Our target is the peptidase domain of human ADAMTS7: KWVETLVVADAKMVEYHGQPQVESYVLTIMNMVAGLFHDPSIGNPIHITIVRLVLLEDEEEDLKITHHADNTLKSFCKWQKSINMKGDAHPLHHDTAILLTRKDLCAAMNRPCETLGLSHVAGMCQPHRSCSINEDTGLPLAFTVAHELGHSFGIQHDGSGNDCEPVGKRPFIMSPQLLYDAAPLTWSRCSRQYITRFLDRGWGLCLDDPP

We start from this 68-residue minibinder: MKIIKVNDEEELKKFKEAGAKFLKLDGKPYYLLGLIEIKKGNKVEYRFFVSPLTEEEFEKLKKFYKKQ

Modelled complex:
């Protein structure tokens, strides 16, 4: 399976890292993400590639990136669909869109900002739902991106409706809790089962062949 | 993988309209892997993700896409 990605770094990202360093940084993050999806624990390798990298130096009029995670995801999903190529066979057509931001993402206006990422579960191959937002906290960003892509493939959290509760020394990528020092991360048996079922149901057809 | 700044507006237009997967930059052939866009207001700067090709590989790709 081949996932062609649009990766977007917002103005806060570009400002924080600076040019040209932000390009190298994003490529490093996405190489780490690609490595996680090639790990044997996922069952079948998933190839993650970048077809477009968009670096926004200023705010986009039609893309509202705020501290409210749900609103930001909604805005990003709408915006990314509007700039996608119309033909699935176009070299710049993307299967999923990934926002990287330095803004603190919050679940609610009146709560501490603790959300690191947000996506639509099983949204892969649905053009208006194949999108994720991810807060940049340094190199752990790669795990957030991989985690949200996992959700887009229909993978649930370990321990949520399954028997893969995180135990002991080695949390998996779909653990509900991020660990700063945990490396290397792999996929749990439950994560492998979820993505295998998603693909077996034919819900990943957009990742097989260009139309 | 090399990142190359695009200064050839004609090649960029051809790529955007036709979706060509290969191009020549300064006489050297490359296979296009993807595009970097740097947006500041209404201005956009482009760079290509590219993989070098031999002249033989480039000519084979040209013939293949002409048949399409």
């Amino acid at each position: 399976k081949w996932v062609e990605t649009l990766v977007v770094a917002d103005a806060k990202m570009v400002e924080y890292h600076g040019q040209p360093q932000v390009e190298s940084y994003v490529l490093t993050i996405m190489n780490m993400v690609a490595g996680l999806f090639h790990d044997p624990s996922i069952g079948n390798p998933i190839h993650i590639t970048i077809v477009r990298l968009v670096l926004l130096e200023d705010e986009e009029e039609d893309l509202k990136i705020t501290h409210h995670a749900d609103n930001t995801l909604k805005s990003f999903c709408k915006w990314q669909k509007s700039i996608n190529m119309k033909g699935d066979a176009h070299p710049l057509h993307h299967d999923t869109a990934i926002l990287l931001t330095r803004k603190d993402l919050c679940a609610a206006m009146n709560r501490p900002c603790e959300t690191l990422g947000l996506s639509h579960v099983a949204g892969m191959c649905q053009p208006h739902r194949s999108c994720s937002i991810n807060e940049d906290t340094g190199l752990p960003l790669a795990f957030t991106v991989a985690h949200e892509l996992g959700h887009s493939f229909g993978i649930q959290h370990d321990g949520s409706g399954n028997d893969c509760e995180p135990v002991g020394k080695r949390p998996f990528i779909m653990s509900p809790q991020l660990l700063y020092d945990a490396a290397p991360l792999t996929w749990s048996r439950c994560s492998r089962q979820y993505i295998t079922r998603f693909l077996d149901r034919g819900w990943g057809l957009c990742l097989d062949d260009p139309p | 993988m090399k990142i190359i700044k695009v200064n050839d507006e004609e090649e960029l237009k051809k790529f955007k309209e036709a979706g060509a997967k290969f191009l020549k930059l300064d006489g050297k052939p490359y296979y296009l892997l993807g595009l970097i866009e740097i947006k500041k207001g209404n201005k956009v700067e482009y760079r290509f993700f590219v993989s070098p090709l031999t002249e033989e590989e480039f000519e084979k790709l040209k013939k293949f896409y002409k048949k399409q």

The site centres on a target strand running from Arg52 to Leu56. The binder's third strand lies alongside it, with Leu35, Glu37 and Lys39 making backbone hydrogen bonds. Nearby, the target offers a helix bearing Glu23 and Leu27, a loop bearing Pro91 and Leu92, and an acidic stretch from Glu57 to Glu60.

Nothing here rests on binding measurements; every structure and outcome is predicted. In each round, a script mutates the best design so far, which we call the reference, and we compare the two.

Round 1 changes binder Lys16 to Arg and Glu37 to Ile. Lys16, in the first helix, hydrogen-bonds through its backbone to target His90. Glu37 pairs with target Leu53 and Leu55, touches Val54 and forms a salt bridge with Arg52. We expect a weaker binder, though with some doubt. The variant cannot be placed reliably, so losing the salt bridge is only a possible cause, and we cannot separate the mutations.

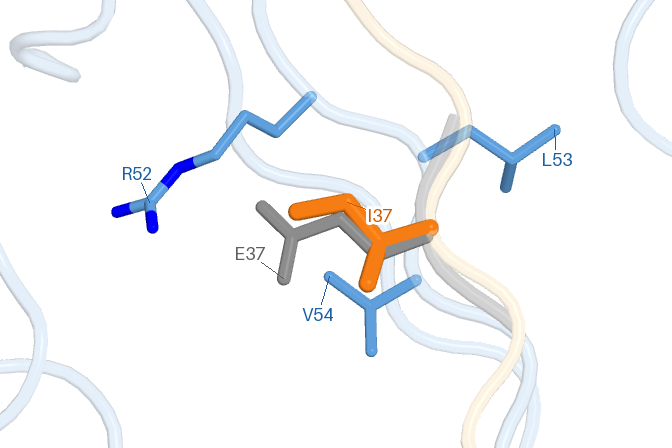
Binder Glu37 to Ile, with the old side chain gray, the new one orange, and target Arg52, Leu53 and Val54 blue. In every panel, a dashed line is a polar contact in that particular model; the text follows the consensus of the predictions, so the two can differ.

In round 2, binder Ile3 goes to Tyr and Leu35 to Ile. Ile3, on the first strand, grazes target Glu23 and Leu27, while Leu35 pairs with target Val51 and Leu53 and touches Leu92. Predicted binding is about the same, so the reference stays. Tyr3 now rests against both helix residues, and Ile35 adds target Arg52. Extra contact, it seems, need not bring a gain.

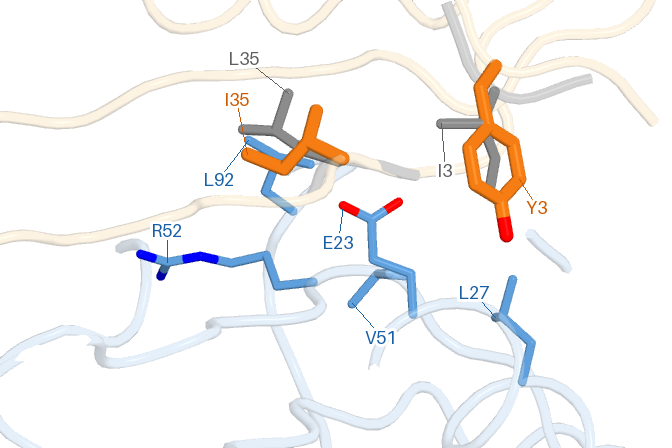
Binder Leu35 to Ile and Ile3 to Tyr, with target Glu23, Leu27, Arg52 and Leu92.

Round 3 takes binder Ile36, which sits in the pairing strand against target Leu53, to His. This is expected to be a weaker binder. No dependable placement emerges, but a polar ring may be a poor partner for leucine.

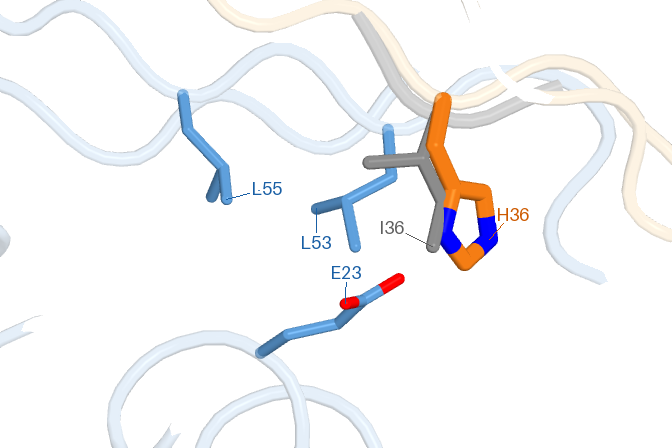
Binder Ile36 to His, near target Glu23, Leu53 and Leu55.

Further along that strand, binder Lys40 lies against target Glu57, and round 4 changes it to Asn. Expected binding hardly moves. The new contacts are uncertain, though the result suggests that this positive charge is dispensable.

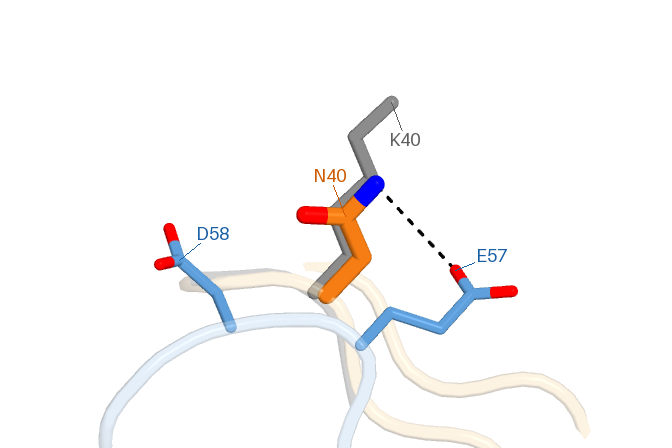
Binder Lys40 to Asn, beside target Glu57 and Asp58.

Round 5 moves to the binder's fourth strand and changes Arg47, which forms a salt bridge with target Glu23, to Asn. The variant is expected to be neither stronger nor weaker. We have no trustworthy model of its contacts, but arginine apparently offers little net benefit here. The starting design remains our reference.

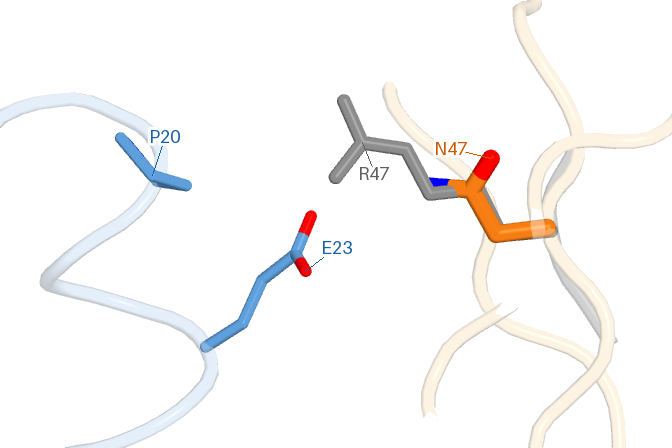
Binder Arg47 to Asn, with target Pro20 and Glu23.

On the same strand, binder Phe49 leans on target Leu27. Round 6 changes Phe49 to Met. We expect a stronger binder, and it becomes the reference. Met49 contacts target Ile50 instead, perhaps because a flexible nonpolar chain settles where a rigid ring cannot. Elsewhere, binder Met1 meets target Leu27, binder Ile36 meets target Glu23, and binder Lys39 gains a salt bridge to target Glu60.

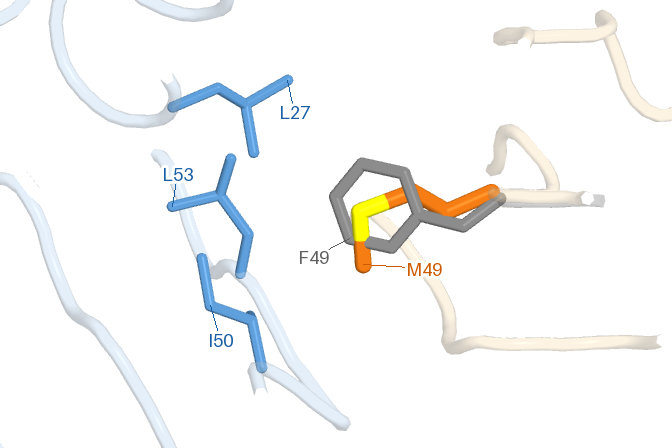
Binder Phe49 to Met, among target Leu27, Ile50 and Leu53.

Round 7 changes binder Ser51, a fourth-strand residue with no lasting target contact, to Ala. Predicted binding stays level, and we keep Ser. Alanine makes no steady contact either. Binder Met1 and Met49 lose touch with target Leu27 and Ile50, so those contacts may not be essential.

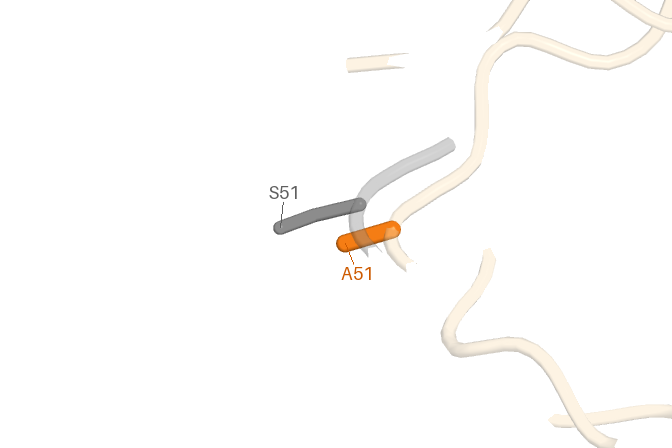
Binder Ser51 to Ala, with no target residue close enough to draw.

Round 8 combines binder Lys40 to Ser with Arg47 to Val. The lysine touches target Glu57, and the arginine lies against target Glu23 in a salt bridge. Together they give what is expected to be a weaker binder. Ser40 keeps its contact and hydrogen-bonds to target Asp58, but Val47 leaves the target, as do binder Met1 and Met49, despite new polar contacts elsewhere. A short, branched, nonpolar residue may suit position 47 poorly, although neither mutation is tested alone.

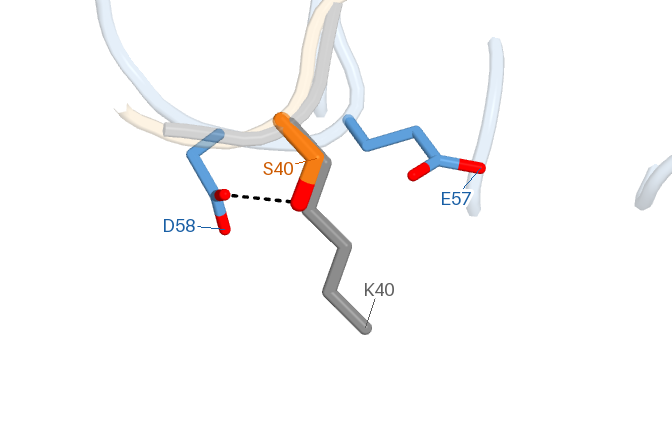
Binder Lys40 to Ser, beside target Glu57 and Asp58.

In a binder loop, round 9 changes Ala20 to Phe and Lys21 to Tyr. Ala20 just brushes target Pro91, and Lys21 rests on it. We expect much the same binding, so neither is kept. Phe20 still only skims the proline, while Tyr21 holds it and hydrogen-bonds to the backbone of target Ala89. Binder Lys39 loses its salt bridge to target Glu60, possibly offsetting that gain.

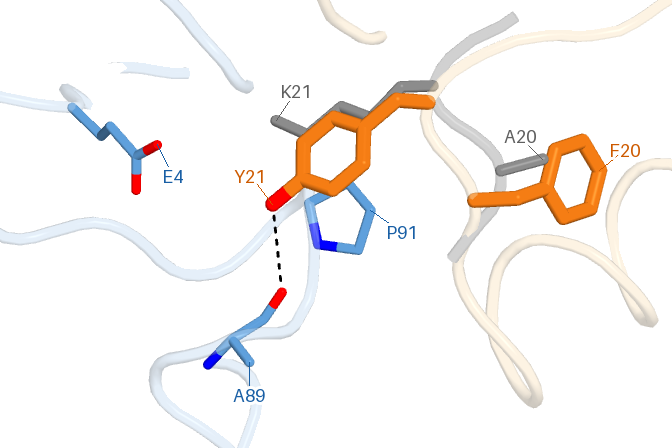
Binder Lys21 to Tyr and Ala20 to Phe, with target Glu4, Ala89 and Pro91.

Round 10 changes binder Arg47, the salt-bridge partner of target Glu23, to Lys. The result is expected to be a stronger binder and takes over as the reference. Lysine keeps both the packing and the salt bridge, so the contacts do not explain the gain. Its smaller charged tip may simply fit better.

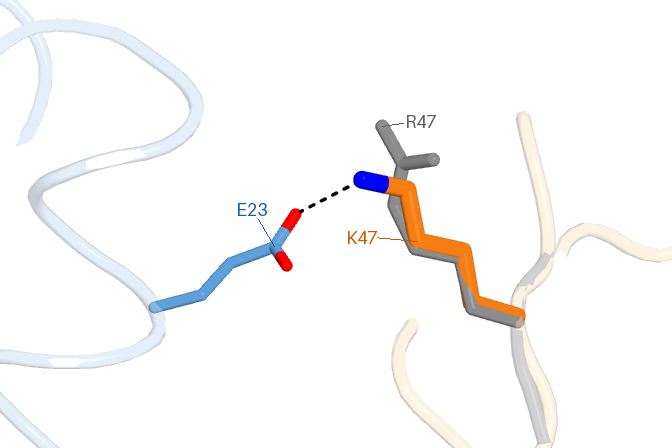
Binder Arg47 to Lys, beside target Glu23.

Back on the pairing strand, round 11 changes binder Glu37, which touches target Val54 and pairs its charge with Arg52, to Tyr. Here we expect a far weaker binder. Tyrosine preserves the backbone bonds and the Val54 contact, but the salt bridge is gone, which suggests that the charge matters greatly. Other contacts go too, including a hydrogen bond from binder Tyr31 to the backbone of target Pro211.

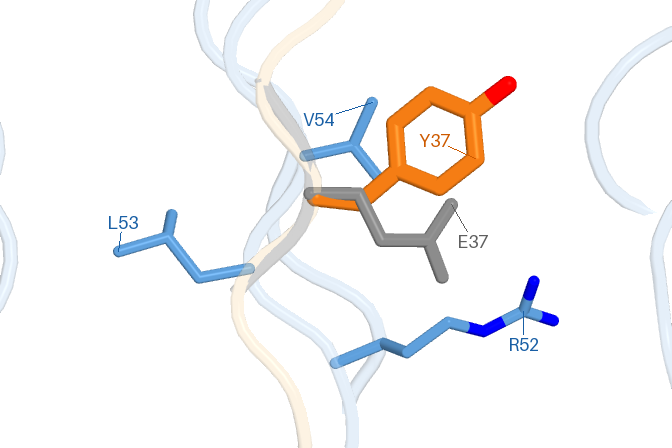
Binder Glu37 to Tyr, with target Arg52, Leu53 and Val54.

Round 12 changes binder Met49, in contact with target Ile50, to Val. A weaker binder is expected. Valine finds no steady partner, probably because it is too short, and binder Met1 slips away from target Leu27.

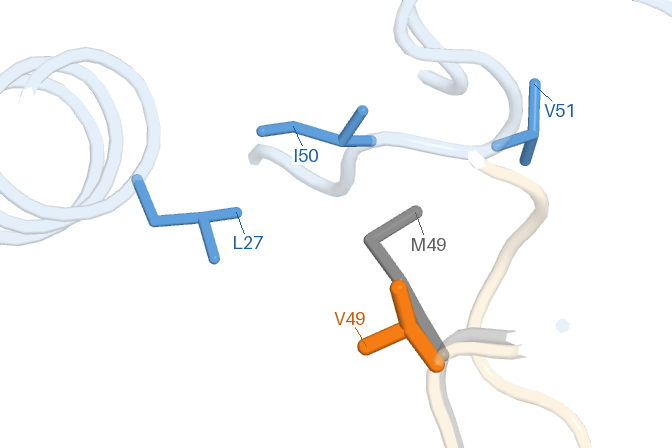
Binder Met49 to Val, near target Leu27, Ile50 and Val51.

Binder Leu35 pairs with the target strand and rests on target Leu92. In round 13 it becomes Glu, and the design is expected to be a weaker binder. Glu35 retains those contacts, but binder Phe15 and Lys16 let go of the target loop from His90 to Leu92. A charge is plausibly unwelcome beside this nonpolar patch.

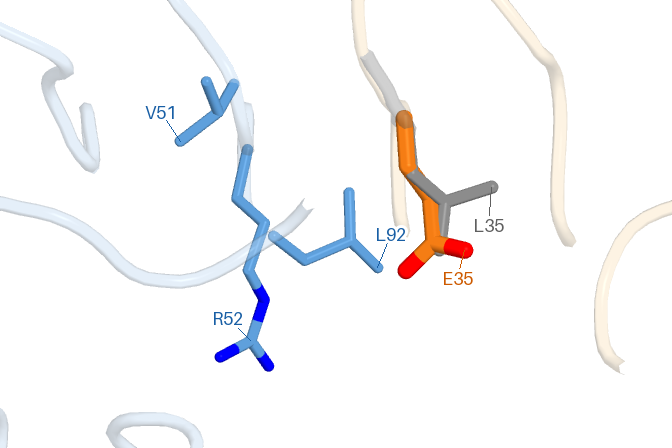
Binder Leu35 to Glu, with target Val51, Arg52 and Leu92.

Round 14 changes binder Lys16 to Leu and Leu23 to Ile. Lys16 has its backbone bond to target His90, while Leu23, on the second strand, makes no regular target contact. This is expected to be a slightly stronger binder, and both mutations enter the reference. Leu16 trades that bond for contact with target Leu92, binder Phe15 leaves that loop, and Ile23 stays off the interface. Leucine against leucine is a plausible reason, but we cannot apportion the credit.

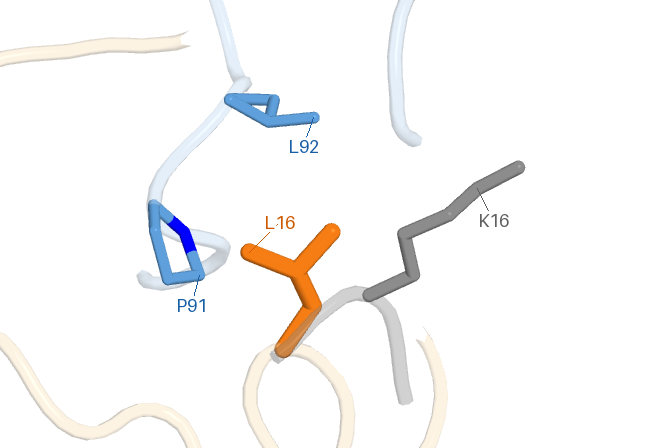
Binder Lys16 to Leu, beside target Pro91 and Leu92.

Round 15 reverses a charge on the binder's first strand, changing Lys2, which has no steady target partner, to Glu. Predicted binding is essentially unchanged, and Lys2 stays. The glutamate also lacks a partner, which is probably why it matters so little.

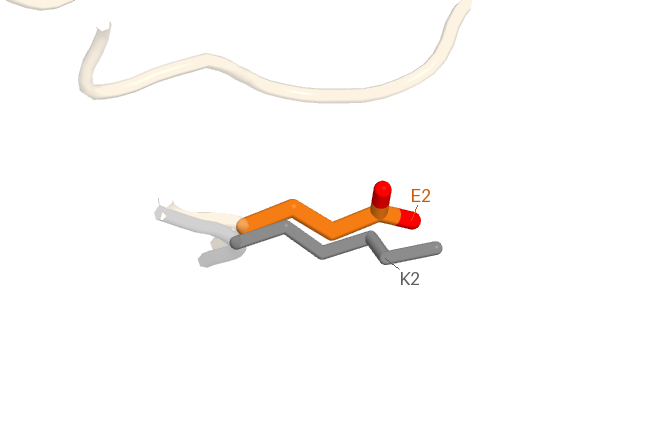
Binder Lys2 to Glu, with no target residue near enough to show.

In round 16, binder Ile36 goes to Val and Tyr65 to Phe. Ile36 touches target Leu53, and Tyr65, in the second helix, has no lasting target contact. The pair is expected to make a weaker binder. Val36 still touches Leu53, Phe65 stays clear, and binder Phe15 regains the target loop, so the contacts offer no clear cause. Valine may fill the space less well, or the tyrosine hydroxyl may matter.

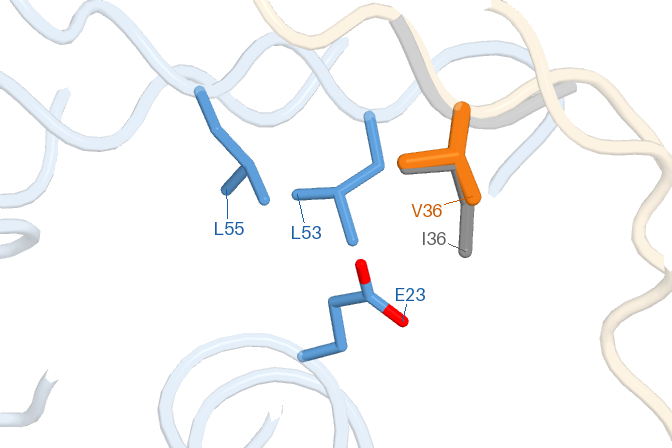
Binder Ile36 to Val, with target Glu23, Leu53 and Leu55.

Round 17 changes binder Lys21, now lying against target Pro91 and Pro211, to Arg. We expect an equally strong binder, more or less, and keep the reference. Arg21 holds Pro91 and exchanges Pro211 for a hydrogen bond to the backbone of target Ala89. As with tyrosine here, that bond brings no evident net gain.

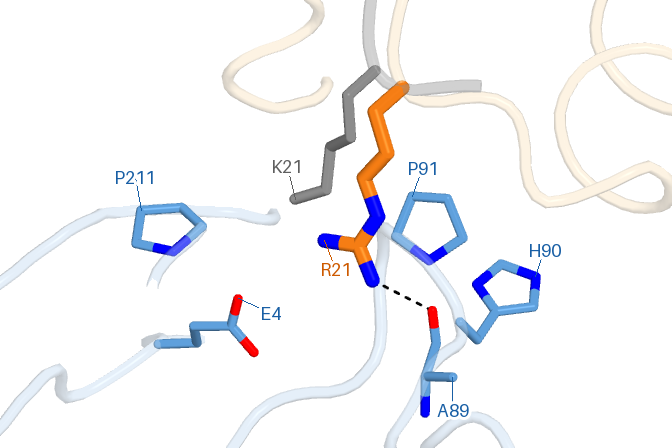
Binder Lys21 to Arg, among target Ala89, His90, Pro91 and Pro211.

Round 18 changes binder Met49, the neighbour of target Ile50, to Ile. This variant is expected to be a weaker binder. Ile49 merely grazes target Leu27. Since isoleucine is about as bulky as methionine, reach and shape seem to count for more than size.

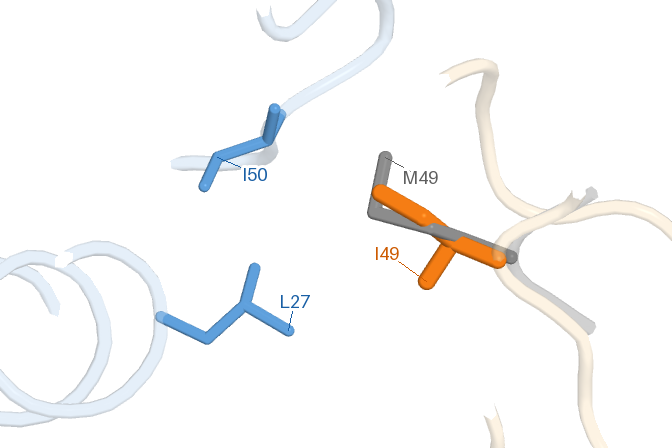
Binder Met49 to Ile, near target Leu27 and Ile50.

In round 19, binder Ile36, resting on target Leu53, becomes Leu. Expected binding is about level, so the mutation is not adopted. Leu36 touches target Glu23, Leu53 and Leu55, while binder Met49 shifts from target Ile50 to Leu53. Either nonpolar side chain appears to serve.

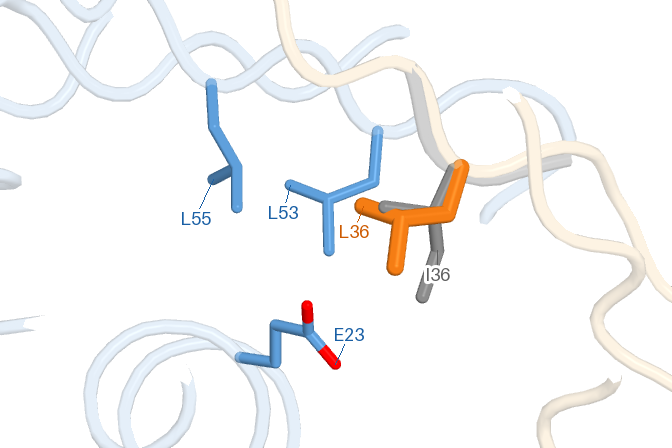
Binder Ile36 to Leu, with target Glu23, Leu53 and Leu55.

The best design overall is therefore that of round 14, carrying Lys16 to Leu, Leu23 to Ile, Arg47 to Lys and Phe49 to Met. It is expected to be a far stronger binder than the start, although confidence in its modelled interface is only moderate.

Here is its sequence: MKIIKVNDEEELKKFLEAGAKFIKLDGKPYYLLGLIEIKKGNKVEYKFMVSPLTEEEFEKLKKFYKKQ

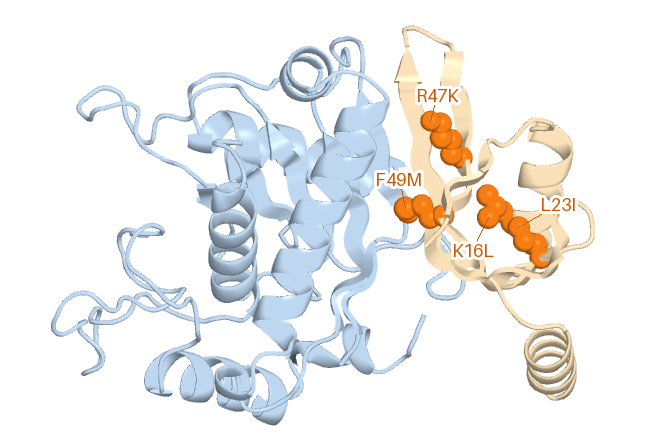
The whole final complex, with the target pale blue, the binder pale orange and the side chains that differ from the start as orange spheres.

So what does this target want? The predictions favor a binder strand, positions 35 to 39, paired backbone to backbone with the target. On it they favor Glu37 opposite target Arg52, a nonpolar residue at 35 beside target Leu92, and Ile or Leu at 36 against target Leu53. Backbone pairing alone does not seem enough, since Tyr at 37 and Glu at 35 preserve it and still fare worse. Avoid those, and His at 36.

On the binder's fourth strand, the predictions favor Lys at 47, facing target Glu23, and the long, flexible Met at 49, near target Ile50, over Phe, Val or Ile. Leu at binder position 16, together with Ile at 23, may add a little. Beyond these, extra contacts around the edges repeatedly leave predicted binding where it is, so look first to the charge and shape of the side chains on these two strands.